# Side chains at the interface of a minibinder and aspartate kinase

The starting design is a helical minibinder of 81 residues that lays its third and fourth helices against a bacterial aspartate kinase. A computational model predicts and scores the interfaces, so neither the structures nor the binding changes are measured.

Target sequence: MVEHFPQPRGRRFFIEQERGVTDVRVEVGLAHVRVRAGSGERGLQNHLRILDAIAEQEVSVSLVKIHHDWITFAVSQSDVPKVTQCLETLGMEYKIVPDLALVITVASNMRESAGVMAQIAEALWEANANIIETGDSHDTVQCLVPEHRAFAAAQALRQRFHLVEVAS

Starting binder: MSLKEYLRKLLEERGEELSFVEIARELARFARENGIKLEFEDLYELSEILQRYFSRGNKRRRRAIIRFVLPLLKAIIANNS

Backbone model:
């Protein structure tokens, strides 16, 4: 493919441009699982029993949080029956929040953007998207929210971060 | 060097070549060699670091996080005998 100079010059010739938030993505069809493991020696053993059993189910989990008395994680909503059957067999107390989506904010310099998390939380609050769980990486912040609010949340984030179409 | 610092360094230097089980083994080895007792409270922070490294939409790596946590949890339980 041969590419010629587009006729008018302009900002499309800027090669060095720093961008904060560059994209917002939505992954639907998720559920949040909270399992009571308890504390102390019994709690430690229960943490092992729960994680080992979930691993045996070959269920993909994300947003795994290992709290003192609880383990929480997100799964595909289609895997919820496997997970609940497994937990009931173990005799574990659990709660399921179904119908969730992961709203993913992508940024090129996330680690150096100290206020980004607060801005994300404020945008989601304005969109009435209750945050069930959060996670982050070098270049993303993930927020688990009710699925029916996820696209409104994504729109609020795009507006707050002034996302524009990128011309190549 | 703390466990957290070592994990971050390991991920930056070798994270793309190591499996989650291998990363957990290296971390446990580092703890043993330096006399660092692996505690339950460390699991939360260490799992957060790993998930941050691999949660960039890579579903396969995201889904493997339990394979990191299980070896460390087993080591903690063994030490608490």
């Amino acid at each position: 493919m041969v590419e010629h100079f587009p006729q008018p010059r302009g900002r499309r010739f800027f090669i060095e441009q720093e961008r904060g938030v560059t994209d917002v993505r939505v992954e639907v069809g998720l559920a949040h699982v909270r399992v009571r493991a308890g504390s102390g020696e019994r709690g430690l053993q229960n943490h092992l029993r729960i994680l080992d059993a979930i691993a045996e189910q070959e269920v993909s989990v994300s947003l795994v949080k290992i709290h003192h008395d609880w383990i929480t994680f997100a799964v595909s909503q289609s895997d919820v029956p496997k997970v609940t059957q497994c937990l009931e067999t173990l005799g574990m107390e659990y709660k399921i929040v179904p119908d969730l989506a992961l709203v993913i904010t992508v940024a090129s310099n996330m680690r150096e953007s100290a206020g980004v998390m607060a801005q994300i939380a404020e945008a989601l609050w304005e969109a009435n998207a209750n945050i069930i769980e959060t996670g982050d990486s070098h270049d993303t912040v993930q927020c688990l929210v009710p699925e029916h609010r996820a696209f409104a949340a994504a729109q609020a984030l795009r507006q707050r971060f002034h996302l524009v179409e990128v011309a190549s | 060097m703390s466990l957290k610092e070592y994990l971050r360094k390991l991920l930056e230097e070798r994270g793309e070549e190591l499996s989650f089980v291998e990363i957990a083994r290296e971390l446990a080895r580092f703890a043993r060699e330096n006399g660092i007792k692996l505690e339950f409270e460390d699991l939360y922070e260490l799992s957060e670091i790993l998930q941050r490294y691999f949660s960039r939409g890579n579903k396969r790596r995201r889904r493997a996080i339990i394979r990191f946590v299980l070896p460390l949890l087993k080591a903690i339980i063994a030490n608490n005998s």

The binder's fourth helix supplies a hydrophobic stripe: Ile66, Val69, Leu70, Leu73, Ile76 and Ile77 cover a helical patch around the target's Leu44, Leu48 and Leu51. On the third helix, Phe40 nestles among the target's Leu44, His47, Ile66, His67 and His68. (Both chains happen to have an Ile66.)

Further along, the third helix makes polar contacts. Its Glu48 and Arg52 form salt bridges with the target's Lys65 and Asp136, respectively, and its Gln51 hydrogen-bonds to the backbone of target Val64.

## 1. Glu12 and Ile65

With aspartate in place of Glu12 and lysine in place of Ile65, the mutant ranks worse than the start. Binder Glu12 has no stable target contact, whereas Ile65 rests on the target's Val64. A charge at that hydrophobic contact is the likelier problem, but the mutant cannot be placed reliably and neither substitution is tested alone.

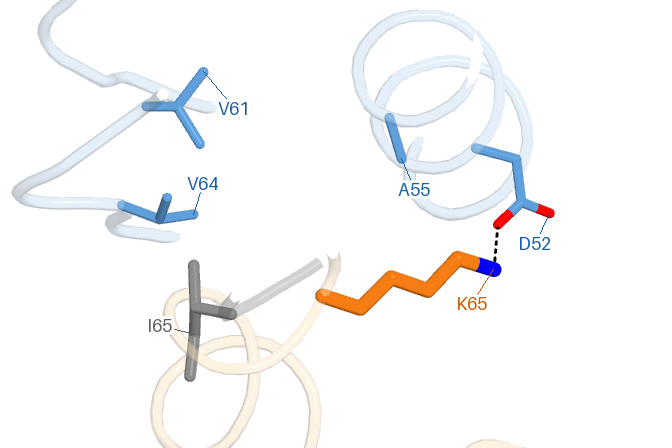
Lysine (orange) in place of binder Ile65 (gray), with the target's Asp52, Ala55, Val61 and Val64 in blue. Each close-up shows one of several predicted models, with close polar atoms joined by dashes; the description keeps to bonds found in a majority of the models.

## 2. Arg61

Tyrosine in place of Arg61 reduces predicted binding. This binder loop residue has no consistent partner on the target, and the mutant's placement is uncertain, so contacts do not explain the loss.

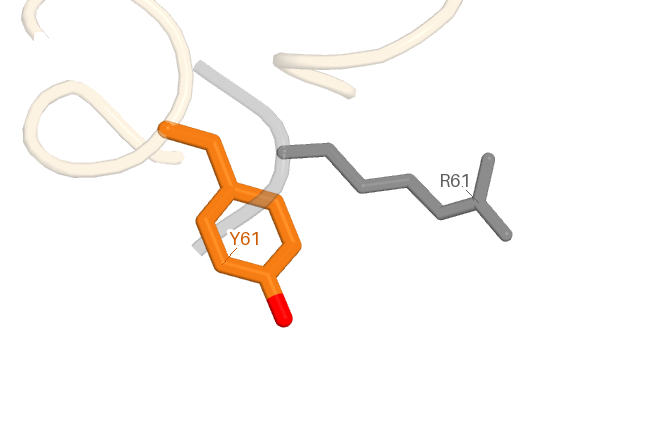
Tyrosine in place of binder Arg61, overlaid on the earlier pose, with no target residue near enough to draw.

## 3. Leu50

Phenylalanine in place of Leu50 ranks better, and this mutant becomes the working design. Neither side chain at this third-helix position steadily touches the target, and binder Arg52 loses its contact with target Ser137. The contacts offer no explanation, though altered packing within the binder is a possibility.

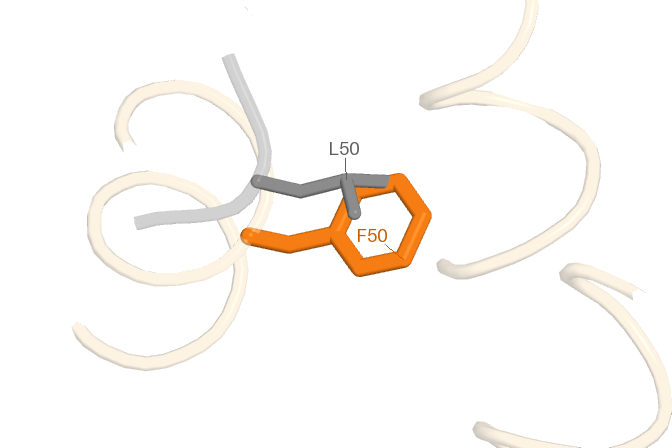
Phenylalanine in place of binder Leu50, with no target residue close enough to show.

## 4. Phe40, Ile66 and Val69

This mutant has methionine in place of Phe40, leucine in place of Ile66 and arginine in place of Val69. It ranks far lower than the working design and has no dependable pose. All three original residues sit against the target, Val69 on its Leu51 and Ile66. Arginine seems ill suited to those nonpolar neighbours, but any of the substitutions could contribute.

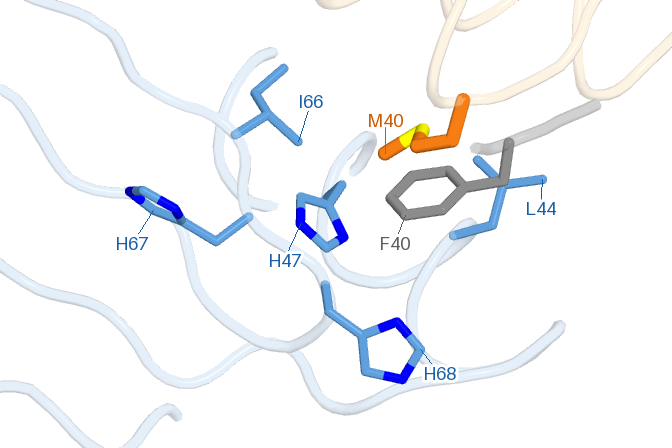
Methionine in place of binder Phe40, among the target's Leu44, His47, Ile66, His67 and His68.

## 5. Arg56, Ile66 and Leu70

Valine in place of Arg56, valine in place of Ile66 and lysine in place of Leu70 leave predicted binding about unchanged, and are not kept. Binder Lys70 gains a salt bridge to target Asp52. The smaller Val66 still meets the target's Leu51 and Ala55 but no longer Ile54 or Val61, while position 56 contributes little contact either way. Gain and loss may cancel.

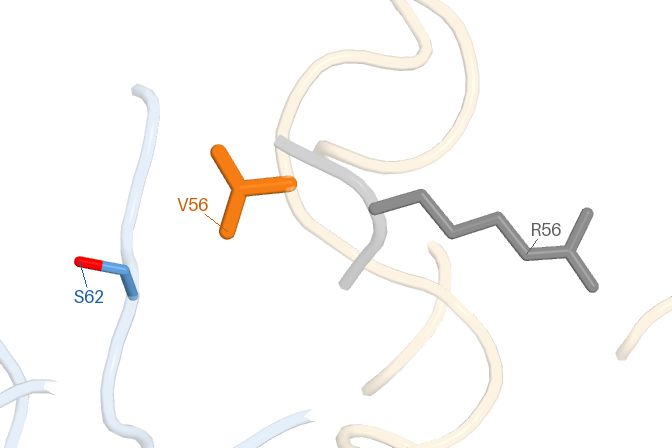
Valine in place of binder Arg56 near target Ser62, with the old binder overlaid on the new pose.

## 6. Ile66

Aspartate in place of Ile66 sharply reduces predicted binding. The binder's isoleucine fits against the target's Leu51, Ile54, Ala55 and Val61, whose side chains offer nothing to a carboxylate. The mutant's pose is unresolved, but the cost of burying a charge is a plausible cause.

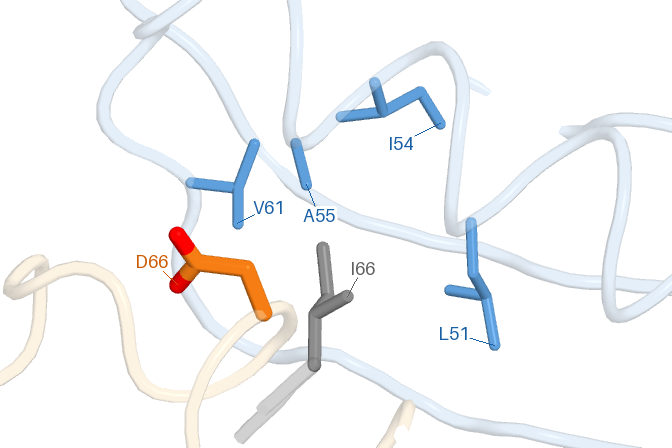
Aspartate in place of binder Ile66, with the target's Leu51, Ile54, Ala55 and Val61.

## 7. Val69

With asparagine in place of Val69, the design ranks far worse. Valine lies against the target's Leu51 and Ile66, and no trustworthy arrangement emerges for its replacement. Even an uncharged polar group seems costly here, presumably because the amide would give up water without finding hydrogen-bond partners.

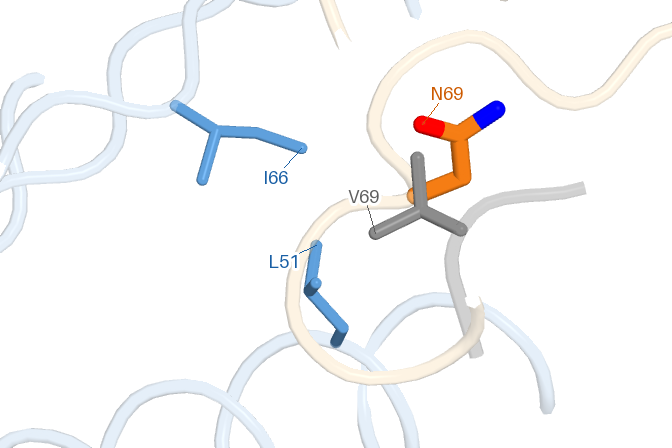
Asparagine in place of binder Val69, overlaid on the earlier pose beside the target's Leu51 and Ile66.

## 8. Ser55, Val69 and Leu70

Here the binder takes glycine in place of Ser55, leucine in place of Val69 and lysine in place of Leu70. Predicted binding is improved, and all three enter the working design.

Leu69 keeps valine's partners, the target's Leu51 and Ile66, with a larger hydrophobic side chain. Lys70 trades target Leu51 for Leu48 and forms a salt bridge with Asp52, which leucine could only lean on. In the loop, Gly55 just grazes target Ser137, as serine does by this stage. Lys70 also appears in mutant 5 without a net gain, so the credit stays with the combination.

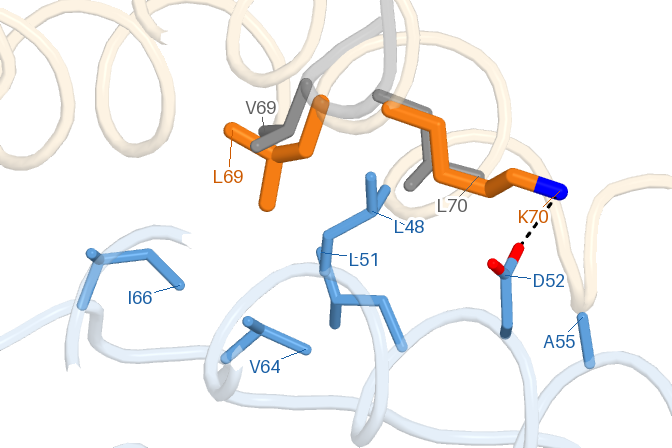
Lysine in place of binder Leu70 and leucine in place of Val69, with target residues including Leu48, Leu51, Asp52 and Ile66.

## 9. Phe40

Tyrosine in place of Phe40 ranks lower. The new side chain hydrogen-bonds to the backbone of target His67 and His68, but loses phenylalanine's packing against target Ile66 and His67. Although contacts also appear elsewhere, including a salt bridge from binder Arg62 to target Glu27, the snug fit of the plain ring seems to be worth more.

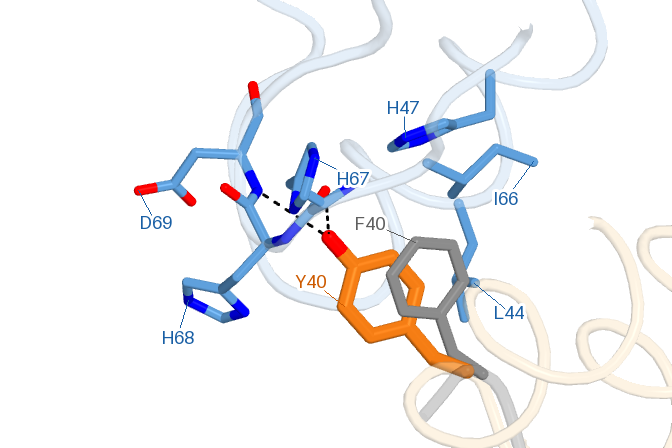
Tyrosine in place of binder Phe40, with the target's Leu44, His47 and Ile66 through Asp69.

## 10. Ile77

Valine in place of Ile77 reduces predicted binding. Near the end of the fourth helix, isoleucine spans the target's Leu44, Gln45 and Leu48. Valine, one carbon smaller, misses Leu48. That shorter reach may account for the drop, though binder Arg56 also loses contact with target Leu102.

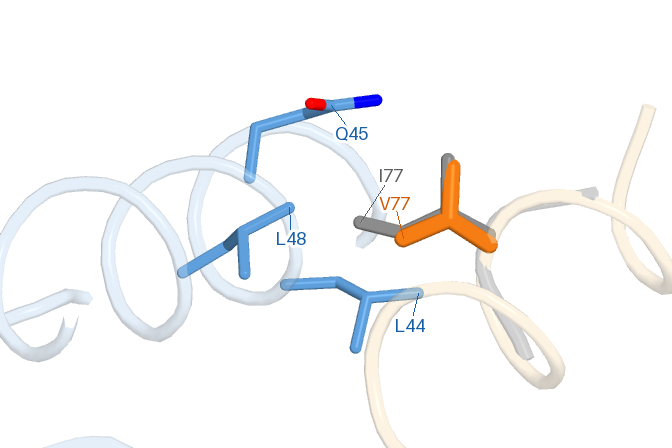
Valine in place of binder Ile77, beside the target's Leu44, Gln45 and Leu48.

## 11. Gln51, Leu69 and Ile76

A mutant with serine in place of Gln51, isoleucine in place of Leu69 and valine in place of Ile76 ranks much worse. Each binder position gives something up. Ser51 lacks glutamine's hydrogen bond to the backbone of target Val64, Ile69 keeps target Ile66 but loses Leu51, and Val76 only brushes target Leu44. How the damage divides among them is unknown.

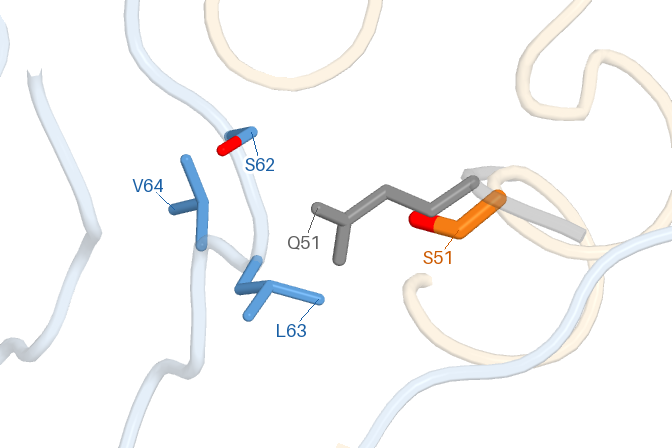
Serine in place of binder Gln51, with the target's Ser62, Leu63 and Val64.

## 12. Leu43, Glu48 and Ile66

Phenylalanine in place of both Leu43 and Glu48, together with serine in place of Ile66, greatly reduces predicted binding. Binder Leu43 has little target contact to lose, but replacing Glu48 removes the charge that pairs with target Lys65. A polar residue at binder position 66 also recalls mutant 6. With no reliable pose, these remain suspects only.

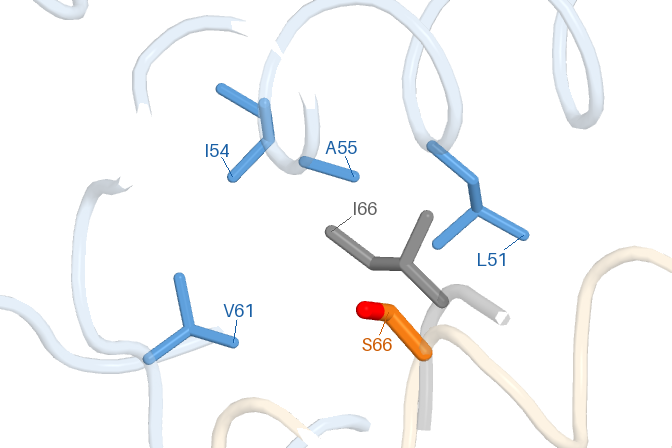
Serine in place of binder Ile66, with the target's Leu51, Ile54, Ala55 and Val61.

## 13. Arg56 and Arg63

With valine in place of Arg56 and glycine in place of Arg63, the mutant ranks higher and becomes the working design. Both sit in the binder's loop. Val56 retains contact with the target's Leu102 and Gln142 while giving up Ser62 and a salt bridge to Glu27. Gly63 loses arginine's contact with target Ala55.

Lost contacts do not readily explain a gain. A compact nonpolar residue may suit target Leu102, or glycine may relax the loop, but neither effect is isolated, and Val56 is also part of the neutral mutant 5.

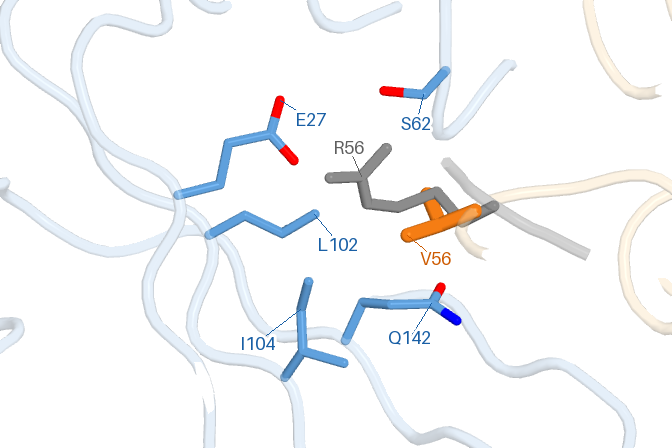
Valine in place of binder Arg56, with the target's Glu27, Ser62, Leu102, Ile104 and Gln142.

## 14. Phe20, Glu48 and Arg61

Proline in place of Phe20, glutamine in place of Glu48 and tyrosine in place of Arg61 leave the ranking essentially level, so the working design stands. Binder Gln48 exchanges the salt bridge to target Lys65 for a hydrogen bond to the backbone of Val64. It also removes a negative charge near target Asp136, which may help even the trade. Neither Pro20 nor Tyr61 holds a target contact, and the penalty of mutant 2 is not evident in this combination.

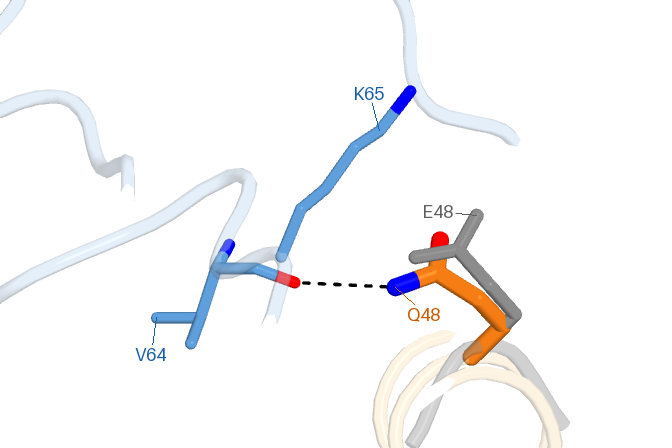
Glutamine in place of binder Glu48, beside the target's Val64 and Lys65.

## 15. Ser47 and Ile77

Glutamine in place of Ser47, paired with valine in place of Ile77, ranks far lower. Where serine hardly reaches the target, Gln47 meets its Lys65 and hydrogen-bonds to its Ile66 backbone. However, binder Tyr44 and Glu48 lose packing against target Lys65, and Phe40 against target His67. Val77 again misses target Leu48. The drop is larger than in mutant 10, suggesting that glutamine crowds its neighbours, although the working designs differ.

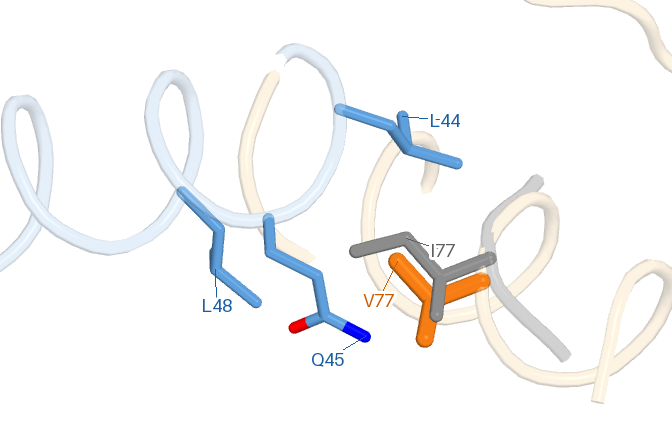
Valine in place of binder Ile77, with the target's Leu44, Gln45 and Leu48.

## 16. Phe40 and Val56

With arginine in place of both Phe40 and Val56, predicted binding is reduced. Binder Arg40 hydrogen-bonds to the target backbone at Gly38, Gly40 and His68, but loses the target's Ile66 and His67. Arg56 leaves the target's Leu102 and Gln142 and only skims Glu27. Either substitution could be responsible, though position 40 echoes mutant 9 in trading packing for hydrogen bonds.

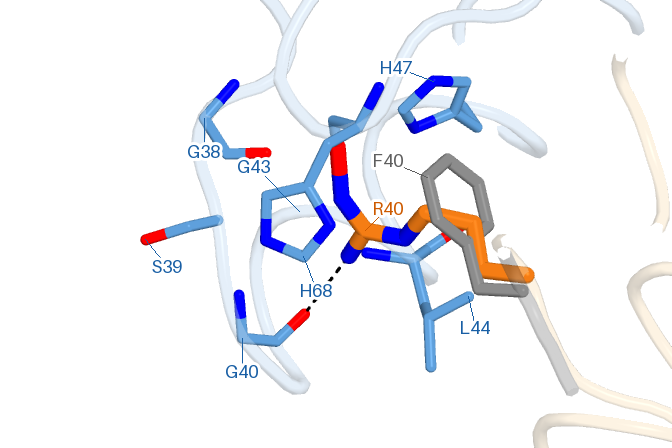
Arginine in place of binder Phe40, with target residues including Gly38, Gly40, Leu44, His47 and His68.

## The final design and what the target wants

Mutant 13 is the best overall, ranking far better than the start with a confidently predicted interface. It carries Phe50 from mutant 3, Gly55, Leu69 and Lys70 from mutant 8, and its own Val56 and Gly63.

Final binder: MSLKEYLRKLLEERGEELSFVEIARELARFARENGIKLEFEDLYELSEIFQRYFGVGNKRRRGAIIRFLKPLLKAIIANNS

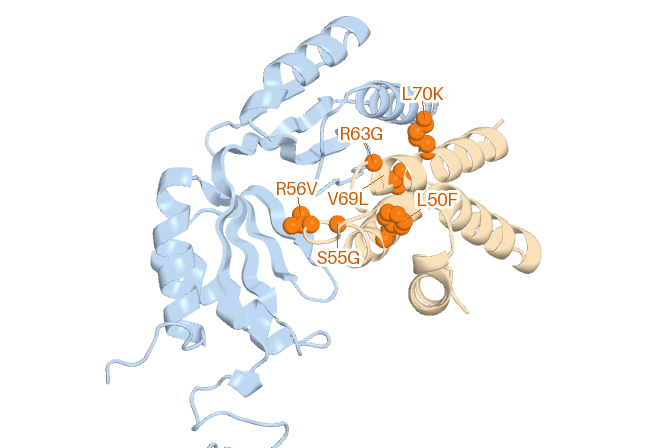
The final complex, with the target pale blue, the binder pale orange and side chains that differ from the start as orange spheres.

The predictions favor a hydrophobic fourth helix over the target's Leu44, Leu48 and Leu51, with isoleucine at binder positions 66 and 77 and leucine at 69, supported by Ile65, Leu73 and Ile76. Lysine fits at position 70, beside target Asp52. On the third helix, they favor phenylalanine at 40 and appear to prefer glutamine at 51, long enough to reach the backbone of target Val64. Position 48 seems to accept glutamate or glutamine, and Arg52 keeps its salt bridge to target Asp136. Small residues at binder loop positions 55, 56 and 63 do well, though only combinations support this.

The predictions weigh most clearly against a negative charge at binder position 66 and a polar side chain at 69. They also disfavor shortening Ile77, and adding hydrogen bonds around Phe40 at the expense of close packing.